The target is the DHRS7 protein of Branchiostoma lanceolatum.

Target sequence: MPDLKEKVAIITGASSGIGRGTAVEFAQLGAHLALTGRNQEKLQATAKACVEAGTPQDKILLVTGDICDEQLQKNLVEQTVQKFGRVDVLVMTLS

Starting nanobody, numbered sequentially along the chain: QVQLQESGGGLVQAGGSLRLTCALSERIENLYFLGWFRQPPGKEREFVASLAWSSGKAHYTDSVKGRFTISRDNAENTLYLQMNSLKTEDTAVYYCAALTLVSLKGFRIYYYWGQGTQVTVSS

Folding the sequences together gives this model.
């Protein structure tokens, strides 16, 4: 299975549960991450776990908010492209 | 329907230069990214360079930094890739790509792709 080195993944529901687990797995595969979730402190904890898994902190973007909000969706994509210049994967999780 | 048309590919000696052009058929609503990808022979398509639409900030894959320059015209309907100091490893079909959110209900991302232009770098 090819790794995800330099691939950019947006992961929703990343504060906990399946979304956090997916974020950590993608970090182990070398992905750069844009993580969103409603709880900032939990999202920061996911980011720390991703750093421990191998993705540098400067390759992780956090956008706290409600993914059902269209303005949050636009801001997330805009910030992701601004920071990383691409989007390769979108993972939608419920949490 | 938005269409992307690449041009400017060809055969060039290592160390040479080429300039790729991507023409957009019309203005794209909710455009977030314009960029270049390439597919080397027998390999998967890979990222080369992009412009973030709102800011014009450029991003490059490491292997082309300092050699390639991405830009756009003032009318924002043409994307360029200036490729200098070409290496045989740069041989690939080069694709223009645009990232947008189109016809949205829920969170959905869409890429428009061009047909590709061949770049061949000989030693």
């Amino acid at each position: 299975m090819p790794d995800l080195k330099e691939k950019v993944a947006i992961i929703t529901g990343a504060s906990s549960g399946i979304g956090r687990g997916t974020a950590v797995e993608f970090a182990q595969l070398g992905a750069h991450l844009a993580l969103t979730g409603r709880n900032q402190e939990k999202l920061q904890a996911t980011a720390k776990a991703c750093v421990e898994a191998g993705t540098p902190q400067d390759k992780i973007l956090l956008v706290t908010g409600d993914i059902c909000d269209e303005q949050l969706q636009k801001n997330l994509v805009e910030q992701t492209v601004q920071k990383f210049g691409r989007v390769d994967v979108l993972v939608m999780t419920l949490s | 329907q938005v269409q992307l048309q690449e041009s400017g590919g060809g055969l060039v000696q290592a160390g040479g230069s080429l300039r790729l052009t991507c023409a957009l058929s019309e203005r794209i609503e909710n455009l977030y990214f314009l960029g270049w990808f390439r597919q080397p022979p027998g390999k998967e398509r890979e990222f080369v360079a992009s412009l973030a639409w709102s800011s014009g900030k450029a991003h490059y894959t490491d292997s082309v930094k300092g050699r390639f320059t991405i830009s756009r015209d003032n009318a924002e309907n043409t994307l360029y890739l200036q490729m200098n100091s070409l290496k045989t490893e740069d041989t690939a079909v080069y694709y223009c790509a645009a990232l947008t959110l189109v016809s949205l209900k829920g969170f959905r991302i869409y890429y428009y792709w061009g047909q590709g232009t061949q770049v061949t770098v000989s030693s």

All structures and binding effects described here were predicted by computation, and none was measured experimentally.

The first mutant, Y32V/A52L/G106D, was predicted to destabilize the complex severely. In the starting nanobody, Tyr32 of CDR1 lay against target Val77 and Glu78, Ala52 of CDR2 grazed target Val81 and Gln82, and Gly106 of CDR3 had no steady partner. The mutant could not be placed reliably on the target, so the responsible substitution was unclear. The starting design remained the parent.

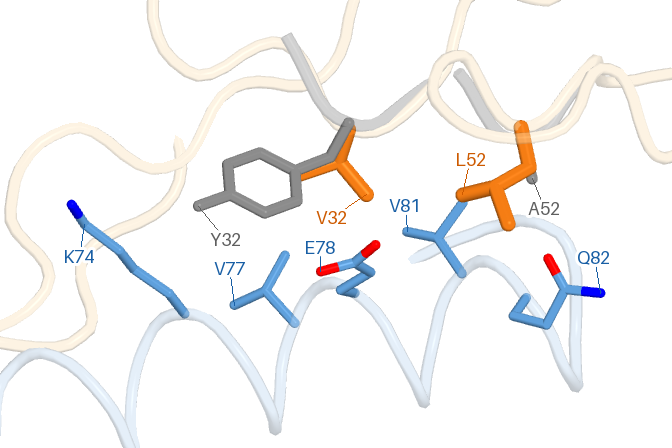
Y32V and A52L overlaid on the parent's pose near target Val77, Glu78, Val81 and Gln82, with old side chains gray, new ones orange and target residues blue. Throughout, dashed lines are the polar contacts of just the one model drawn; only those that persist from model to model count as bonds in the text.

With A52L alone, predicted affinity fell sharply, and again no dependable binding geometry emerged. This substitution was therefore sufficient to disrupt the modelled complex. Leucine is considerably larger than alanine and may have crowded target Val81 and Gln82 in this background. Ala52 was retained.

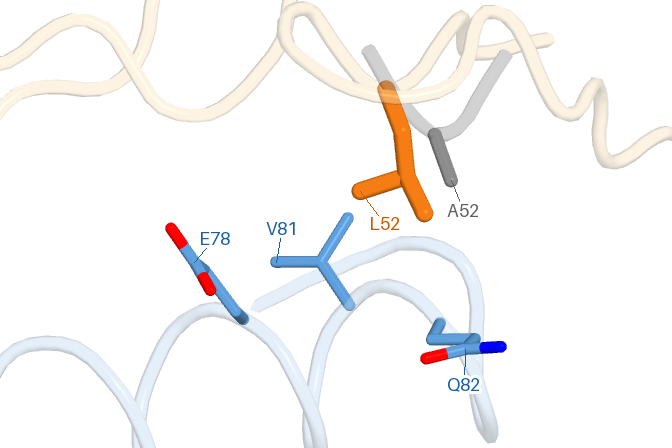
A52L beside target Glu78, Val81 and Gln82.

The CDR3 substitution I109L was predicted to stabilize the complex. Ile109 had packed against target Val87 and Leu90; leucine kept both and also reached Val77. The isomers are equally large, but leucine branches farther from the backbone, which probably suited the shape of this nonpolar patch. This mutant became the parent.

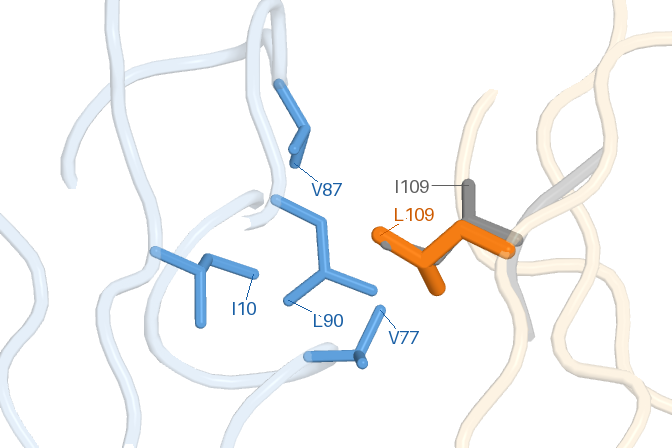
I109L among target Ile10, Val77, Val87 and Leu90.

Y32V/V102T/S103L lowered the predicted affinity and was set aside. Val32 touched target Val77 and Val81 but gave up tyrosine's contact with Glu78, which also lost its hydrogen bond to binder Ser54. In CDR3, Leu103 exchanged serine's hydrogen bond to target Glu70 for packing against Glu70 and Gln73, while position 102 stayed disengaged. The added packing may not have repaid the lost polar interactions.

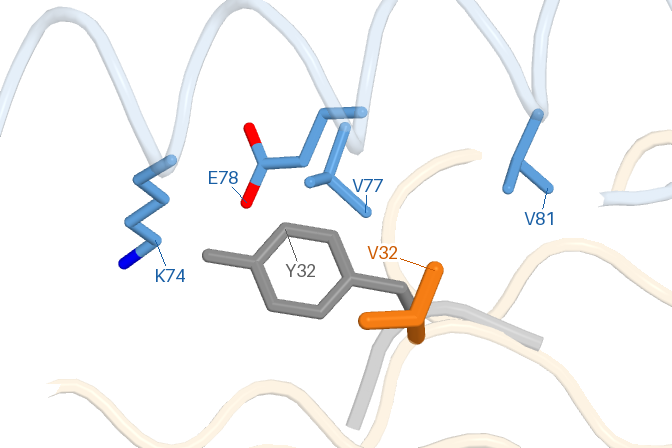
Y32V near target Lys74, Val77, Glu78 and Val81.

For Y32V/L101P/Y111W, the prediction was a large loss of stability, and the parent was kept. In its CDR3, Leu101 rested on target Gln73 and Lys74, and Tyr111 formed a hydrogen bond with the backbone of target Val87. Proline restricts loop conformation and tryptophan changes the available hydrogen-bonding geometry, but without a credible model of the complex neither could be singled out.

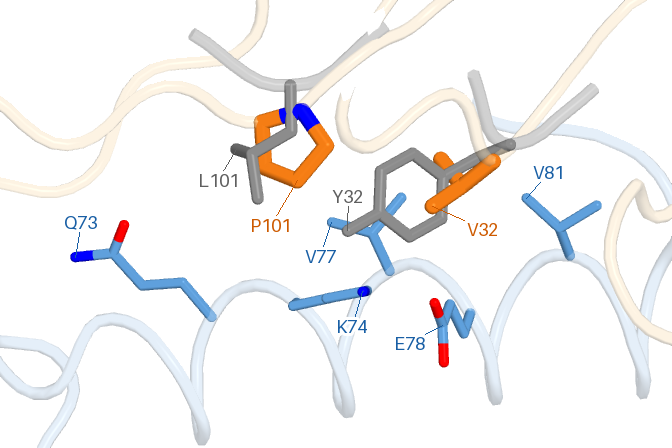
Y32V and L101P near target Gln73, Lys74, Val77, Glu78 and Val81.

Predicted affinity rose with Y32V/F33L/L104G, and all three substitutions were carried forward. Val32 kept the contact with target Val77. Its CDR1 neighbor Leu33 packed on target Val81, as phenylalanine had, and additionally on Gly85. In CDR3, Gly104 brushed target Glu70, whereas leucine had found no steady partner. Smaller side chains may have let the loops settle more closely. The credit could not be divided, but Y32V was evidently compatible with a good modelled interface.

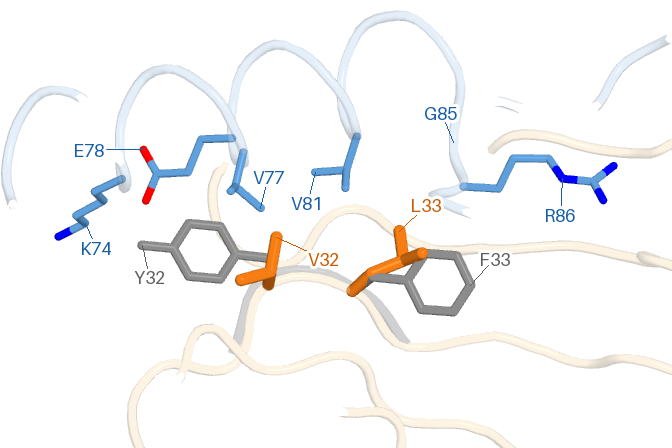
F33L and Y32V near target Val77, Glu78, Val81, Gly85 and Arg86.

V32T/H59V/Y111V was predicted to be strongly destabilizing and was dropped. His59 of CDR2 had hydrogen-bonded to the backbone of target Gln82 and Lys83 while packing on Phe84 and Gly85. Valine side chains could replace neither those bonds nor that of binder Tyr111, and Thr32 introduced a hydroxyl where valine had met target Val77. These changes together may explain why no reliable pose was found.

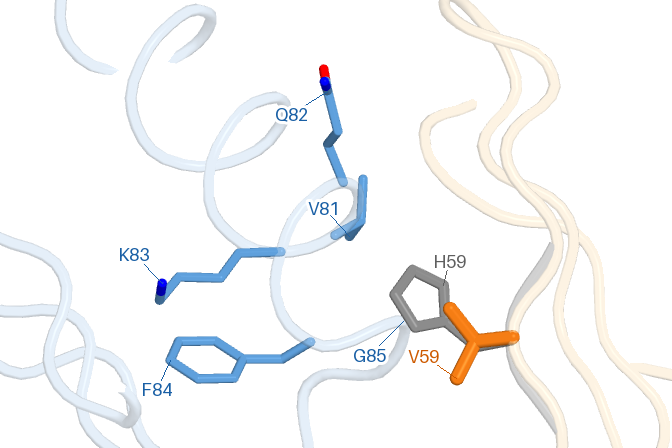
H59V overlaid on the parent's pose beside target Gln82, Lys83, Phe84 and Gly85.

The mutant L33N/S55D/F107A also destabilized the predicted complex, though less severely, and was not adopted. Phe107 of CDR3 had lain among target Thr12, Ile67, Gln73, Leu76, Val77, Leu90 and Met92; alanine reached only Gln73. Asn33 gained a hydrogen bond to the backbone of target Gly85, and Asp55 of CDR2 made firmer contact with target Gln82. Vacating the largely hydrophobic pocket probably outweighed these gains.

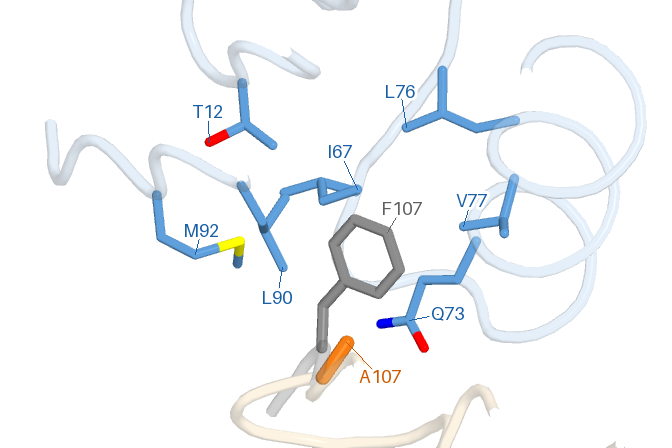
F107A among target Thr12, Ile67, Gln73, Leu76, Val77, Leu90 and Met92.

Y111V on its own reduced the predicted affinity, so Tyr111 stayed. The hydrogen bond to the backbone of target Val87 disappeared, and valine made no lasting contact in its place. Binder Leu109 also came away from Val87, and binder Ala52 from target Val81. The tyrosine thus appeared to help seat other parts of the interface as well.

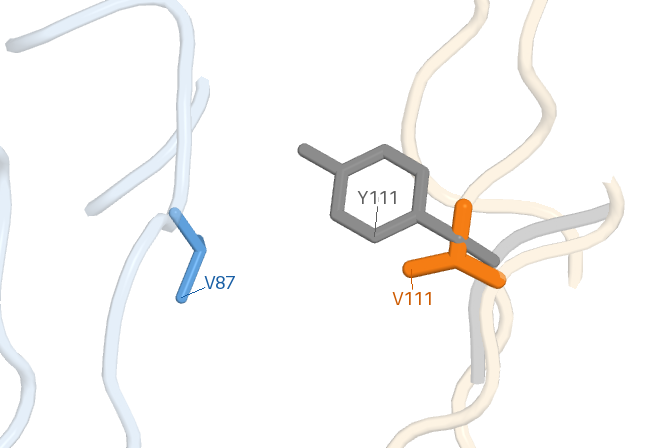
Y111V and target Val87.

A steep fall in predicted affinity followed L99D/G106H/F107E, which was discarded. Leu99 of CDR3 had covered target Val87, Gly106 had skimmed target Gln73, and Phe107 had filled the pocket. No trustworthy pose remained. Carboxylates are costly to remove from water, so placing them at nonpolar sites was a plausible cause, although the bulk of His106 could also have contributed.

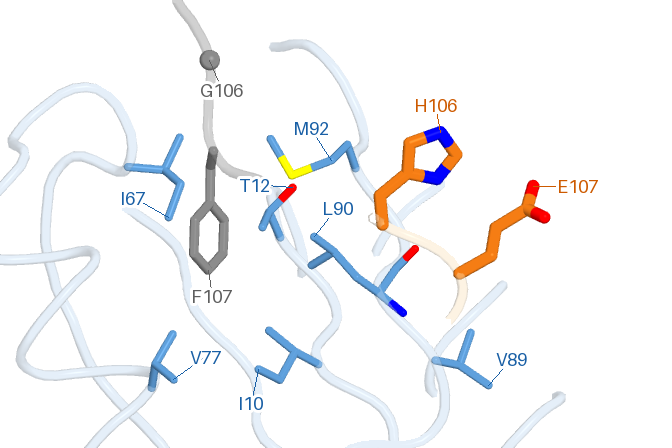
F107E and G106H overlaid on the parent's pose near target Ile67, Val77, Leu90 and Met92.

V102T/S103V/K105R was predicted to stabilize the complex and became the new parent. Val103 packed against target Glu70, where serine had no steady contact in the preceding parent. Positions 102 and 105 of CDR3 remained free of the target. Nearby, the backbone of binder Gly104 gained a hydrogen bond to target Gln73, and binder Leu101 reached target Val77, while Phe107 lost touch with target Thr12 and Leu76. The pattern suggested a favorable shift of the loop, attributable only to the set as a whole.

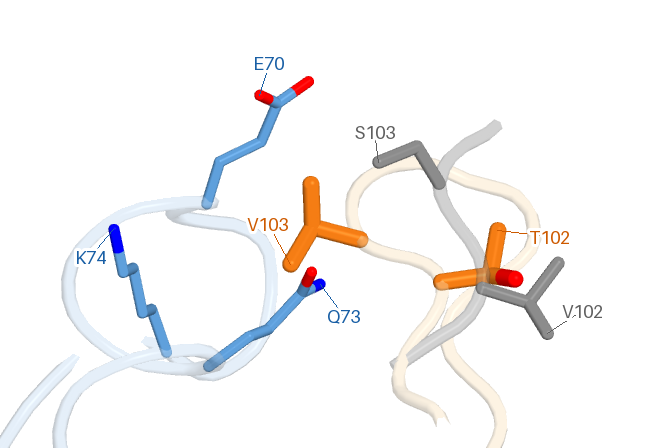
S103V and V102T near target Glu70, Gln73 and Lys74.

With V32N/L109I/Y111K, the complex was predicted to be far less stable, and the parent stood. Asparagine put a polar amide where valine had met target Val77, isoleucine reversed the earlier gain at position 109, and lysine replaced the tyrosine bonded to target Val87. Each was a conceivable liability, but the mutant's placement was too uncertain to distinguish them.

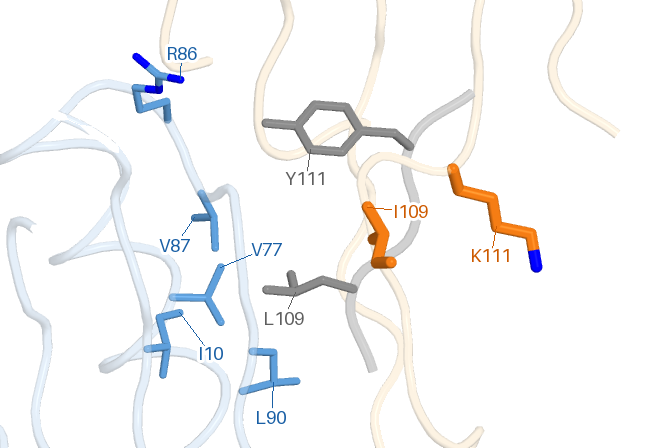
L109I and Y111K overlaid on the parent's pose near target Val77, Arg86, Val87 and Leu90.

The single CDR3 substitution R108W lowered the predicted affinity and was not kept. Arg108 had only grazed target Leu90, and tryptophan found no steady partner. Binder Phe107 regained target Leu76, but the hydrogen bond between binder Gly104 and target Gln73 was lost. The large ring may have acted indirectly, by altering the shape of the loop.

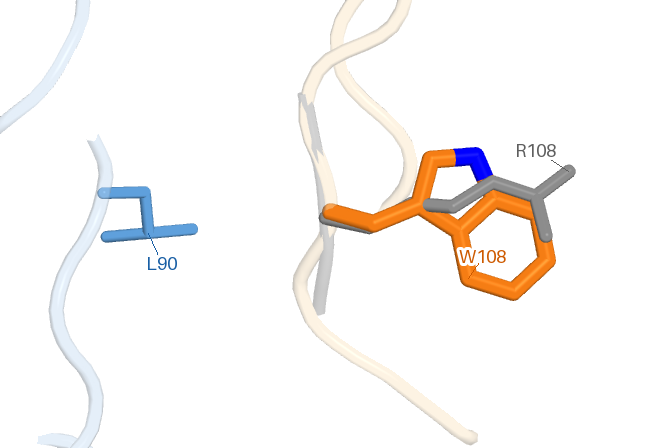
R108W near target Leu90.

L33R/L101N/G104D was predicted to destabilize the complex greatly and was abandoned. In the parent, Leu33 covered target Val81 and Gly85, Leu101 lay on target Lys74 and Val77, and the Gly104 backbone bonded to target Gln73. No convincing pose survived. Charged or polar groups probably matched the valines poorly, and Asp104 may also have restricted the loop or been repelled by target Glu70.

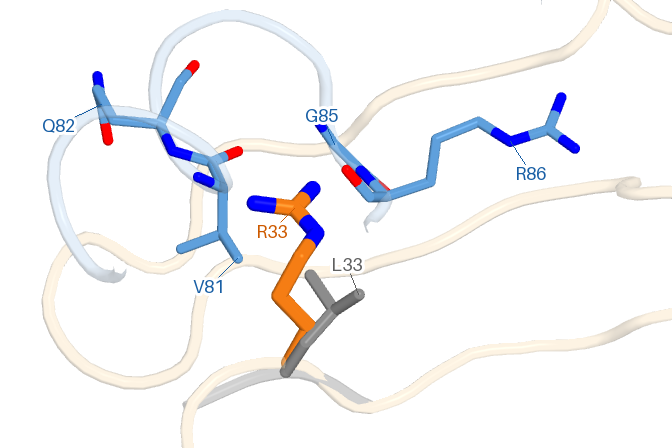
L33R near target Val81, Gln82, Gly85 and Arg86.

Predicted affinity fell with A52L/H59T/L101F, leaving the parent unchanged. Thr59 touched only target Gly85, forfeiting histidine's backbone hydrogen bonds, and binder Ser55 lost its bond to target Gln82, although binder Lys57 gained one to that residue's backbone. Phe101 kept the same partners as leucine. Leu52 was accommodated this time, against target Val81 and Gln82, perhaps because the surrounding side chains differed. The net loss of hydrogen bonds was a likely cost.

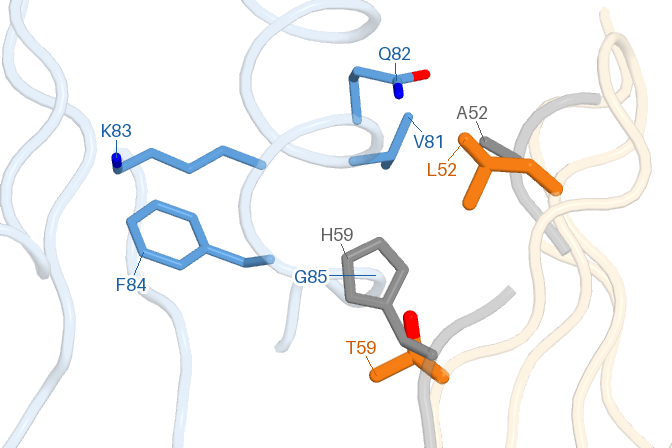
H59T and A52L beside target Val81, Gln82, Lys83, Phe84 and Gly85.

K57T/H59S/Y111L brought a large drop in predicted stability and was rejected. It shortened Lys57 of CDR2, which had packed on target Gln82, and removed both His59 and Tyr111. As in the earlier mutant lacking both, the nanobody could not be positioned with confidence, consistent with a reliance on their hydrogen bonds to the target backbone.

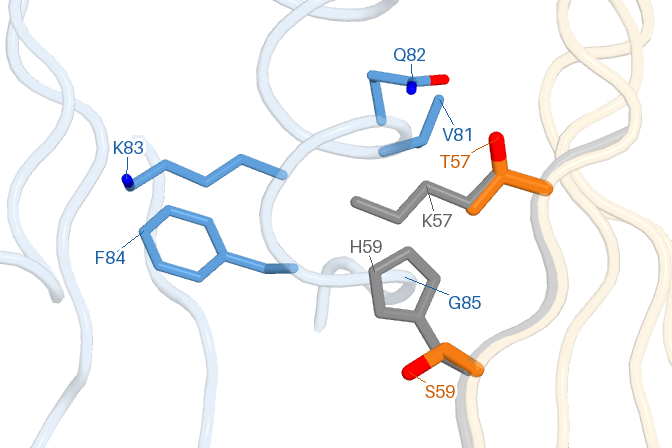
H59S and K57T overlaid on the parent's pose beside target Gln82, Lys83, Phe84 and Gly85.

S54K/R108N/L109V left the predicted affinity essentially unchanged, and the parent was retained. Lys54 of CDR2 formed a salt bridge with target Glu78, which serine had only brushed. The shorter Val109 kept target Val77 but lost Val87, and Asn108 was as marginal to target Leu90 as arginine had been. The electrostatic gain and packing loss may have cancelled.

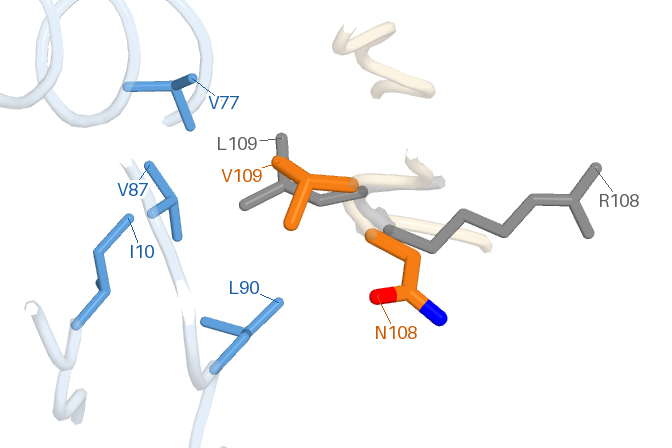
L109V and R108N near target Ile10, Val77, Val87 and Leu90.

L33Y/F107L/L109W was predicted to weaken the complex markedly and was not pursued. Leu107 reached only target Gln73 and Leu90, relinquishing Ile67, Val77 and Met92. Trp109 spread over target Ile10, Val87, Val89 and Leu90 but left Val77. Tyr33 traded target Gly85 for Arg86, and binder His59 lost its bond to target Lys83. Added bulk elsewhere apparently could not compensate for an underfilled pocket, and may itself have disturbed the fit.

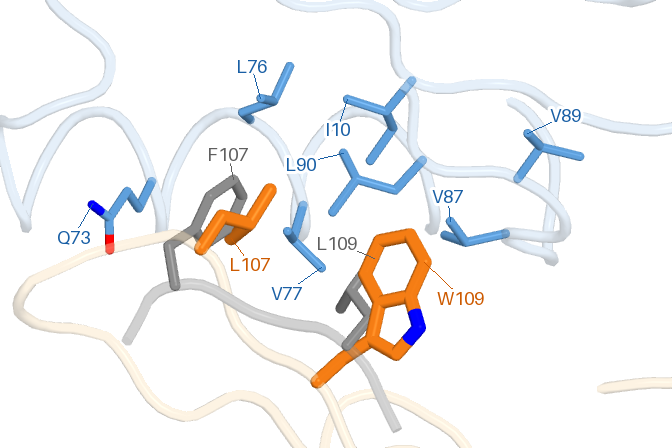
F107L and L109W among target Ile10, Gln73, Val77, Val87, Val89 and Leu90.

L99A decreased the predicted affinity, and Leu99 was preserved. Alanine no longer reached target Val87, and binder Leu109 lost its contact with target Val77. Leu99 therefore seemed both to cover nonpolar surface and to support neighboring CDR3 packing.

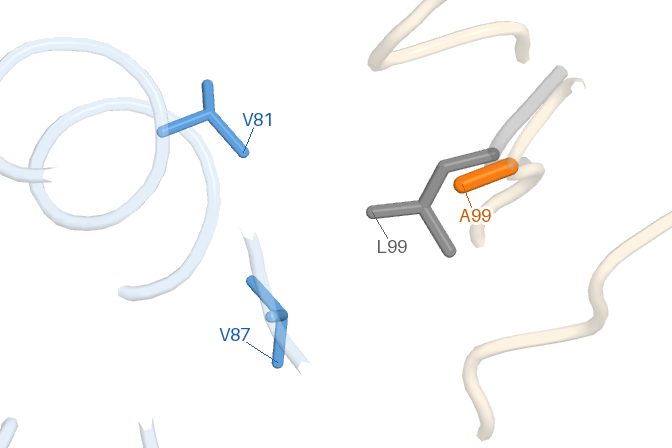
L99A near target Val81 and Val87.

The best design overall carried Y32V/F33L/V102T/S103V/L104G/K105R/I109L. It had a confidently modelled interface and a much higher predicted affinity than the starting nanobody.

Final sequence: QVQLQESGGGLVQAGGSLRLTCALSERIENLVLLGWFRQPPGKEREFVASLAWSSGKAHYTDSVKGRFTISRDNAENTLYLQMNSLKTEDTAVYYCAALTLTVGRGFRLYYYWGQGTQVTVSS

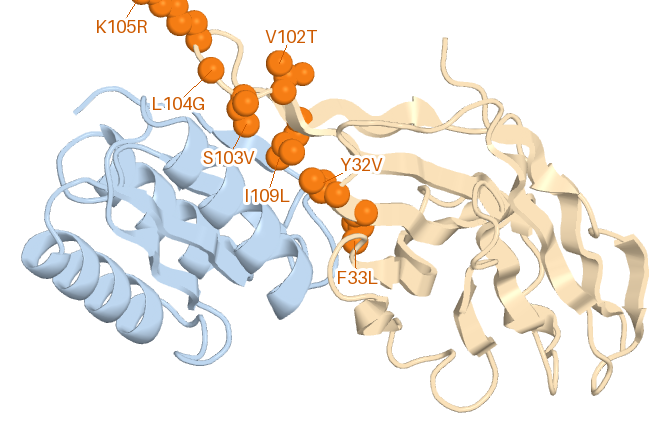
The final complex, with the target pale blue, the nanobody pale orange and the side chains that differ from the start as orange spheres.

The predictions favored a well-fitted hydrophobic center supplied by CDR3. Phe107 occupied the pocket formed by target Ile67, Gln73, Val77, Leu90 and Met92, while Leu99, Leu101 and Leu109 covered target Val77 and Val87. Single substitutions supported leucine over alanine at position 99 and over isoleucine at 109. In CDR1, the best design placed compact aliphatic side chains, Val32 and Leu33, against target Val77 and Val81.

Around this center, the models favored hydrogen bonds to the target backbone: from binder His59 to Gln82 and Lys83, from Ser50 to Gly85, and from Tyr111 to Val87. Every mutant lacking His59 or Tyr111 had lower predicted affinity, although only Tyr111 was tested alone. Binder Val103 and Gly104 engaged target Glu70 and Gln73, but their individual contributions were unresolved.

The predictions argued against shrinking Phe107 or Leu99, enlarging Ala52 to leucine, and placing tryptophan at position 108. Mutants that put charges on the nonpolar contacts also fared poorly, though always with other substitutions present. On this target, the computed gains came with closely fitting side chains of moderate size, while the aromatic anchor and the backbone hydrogen bonds stayed intact.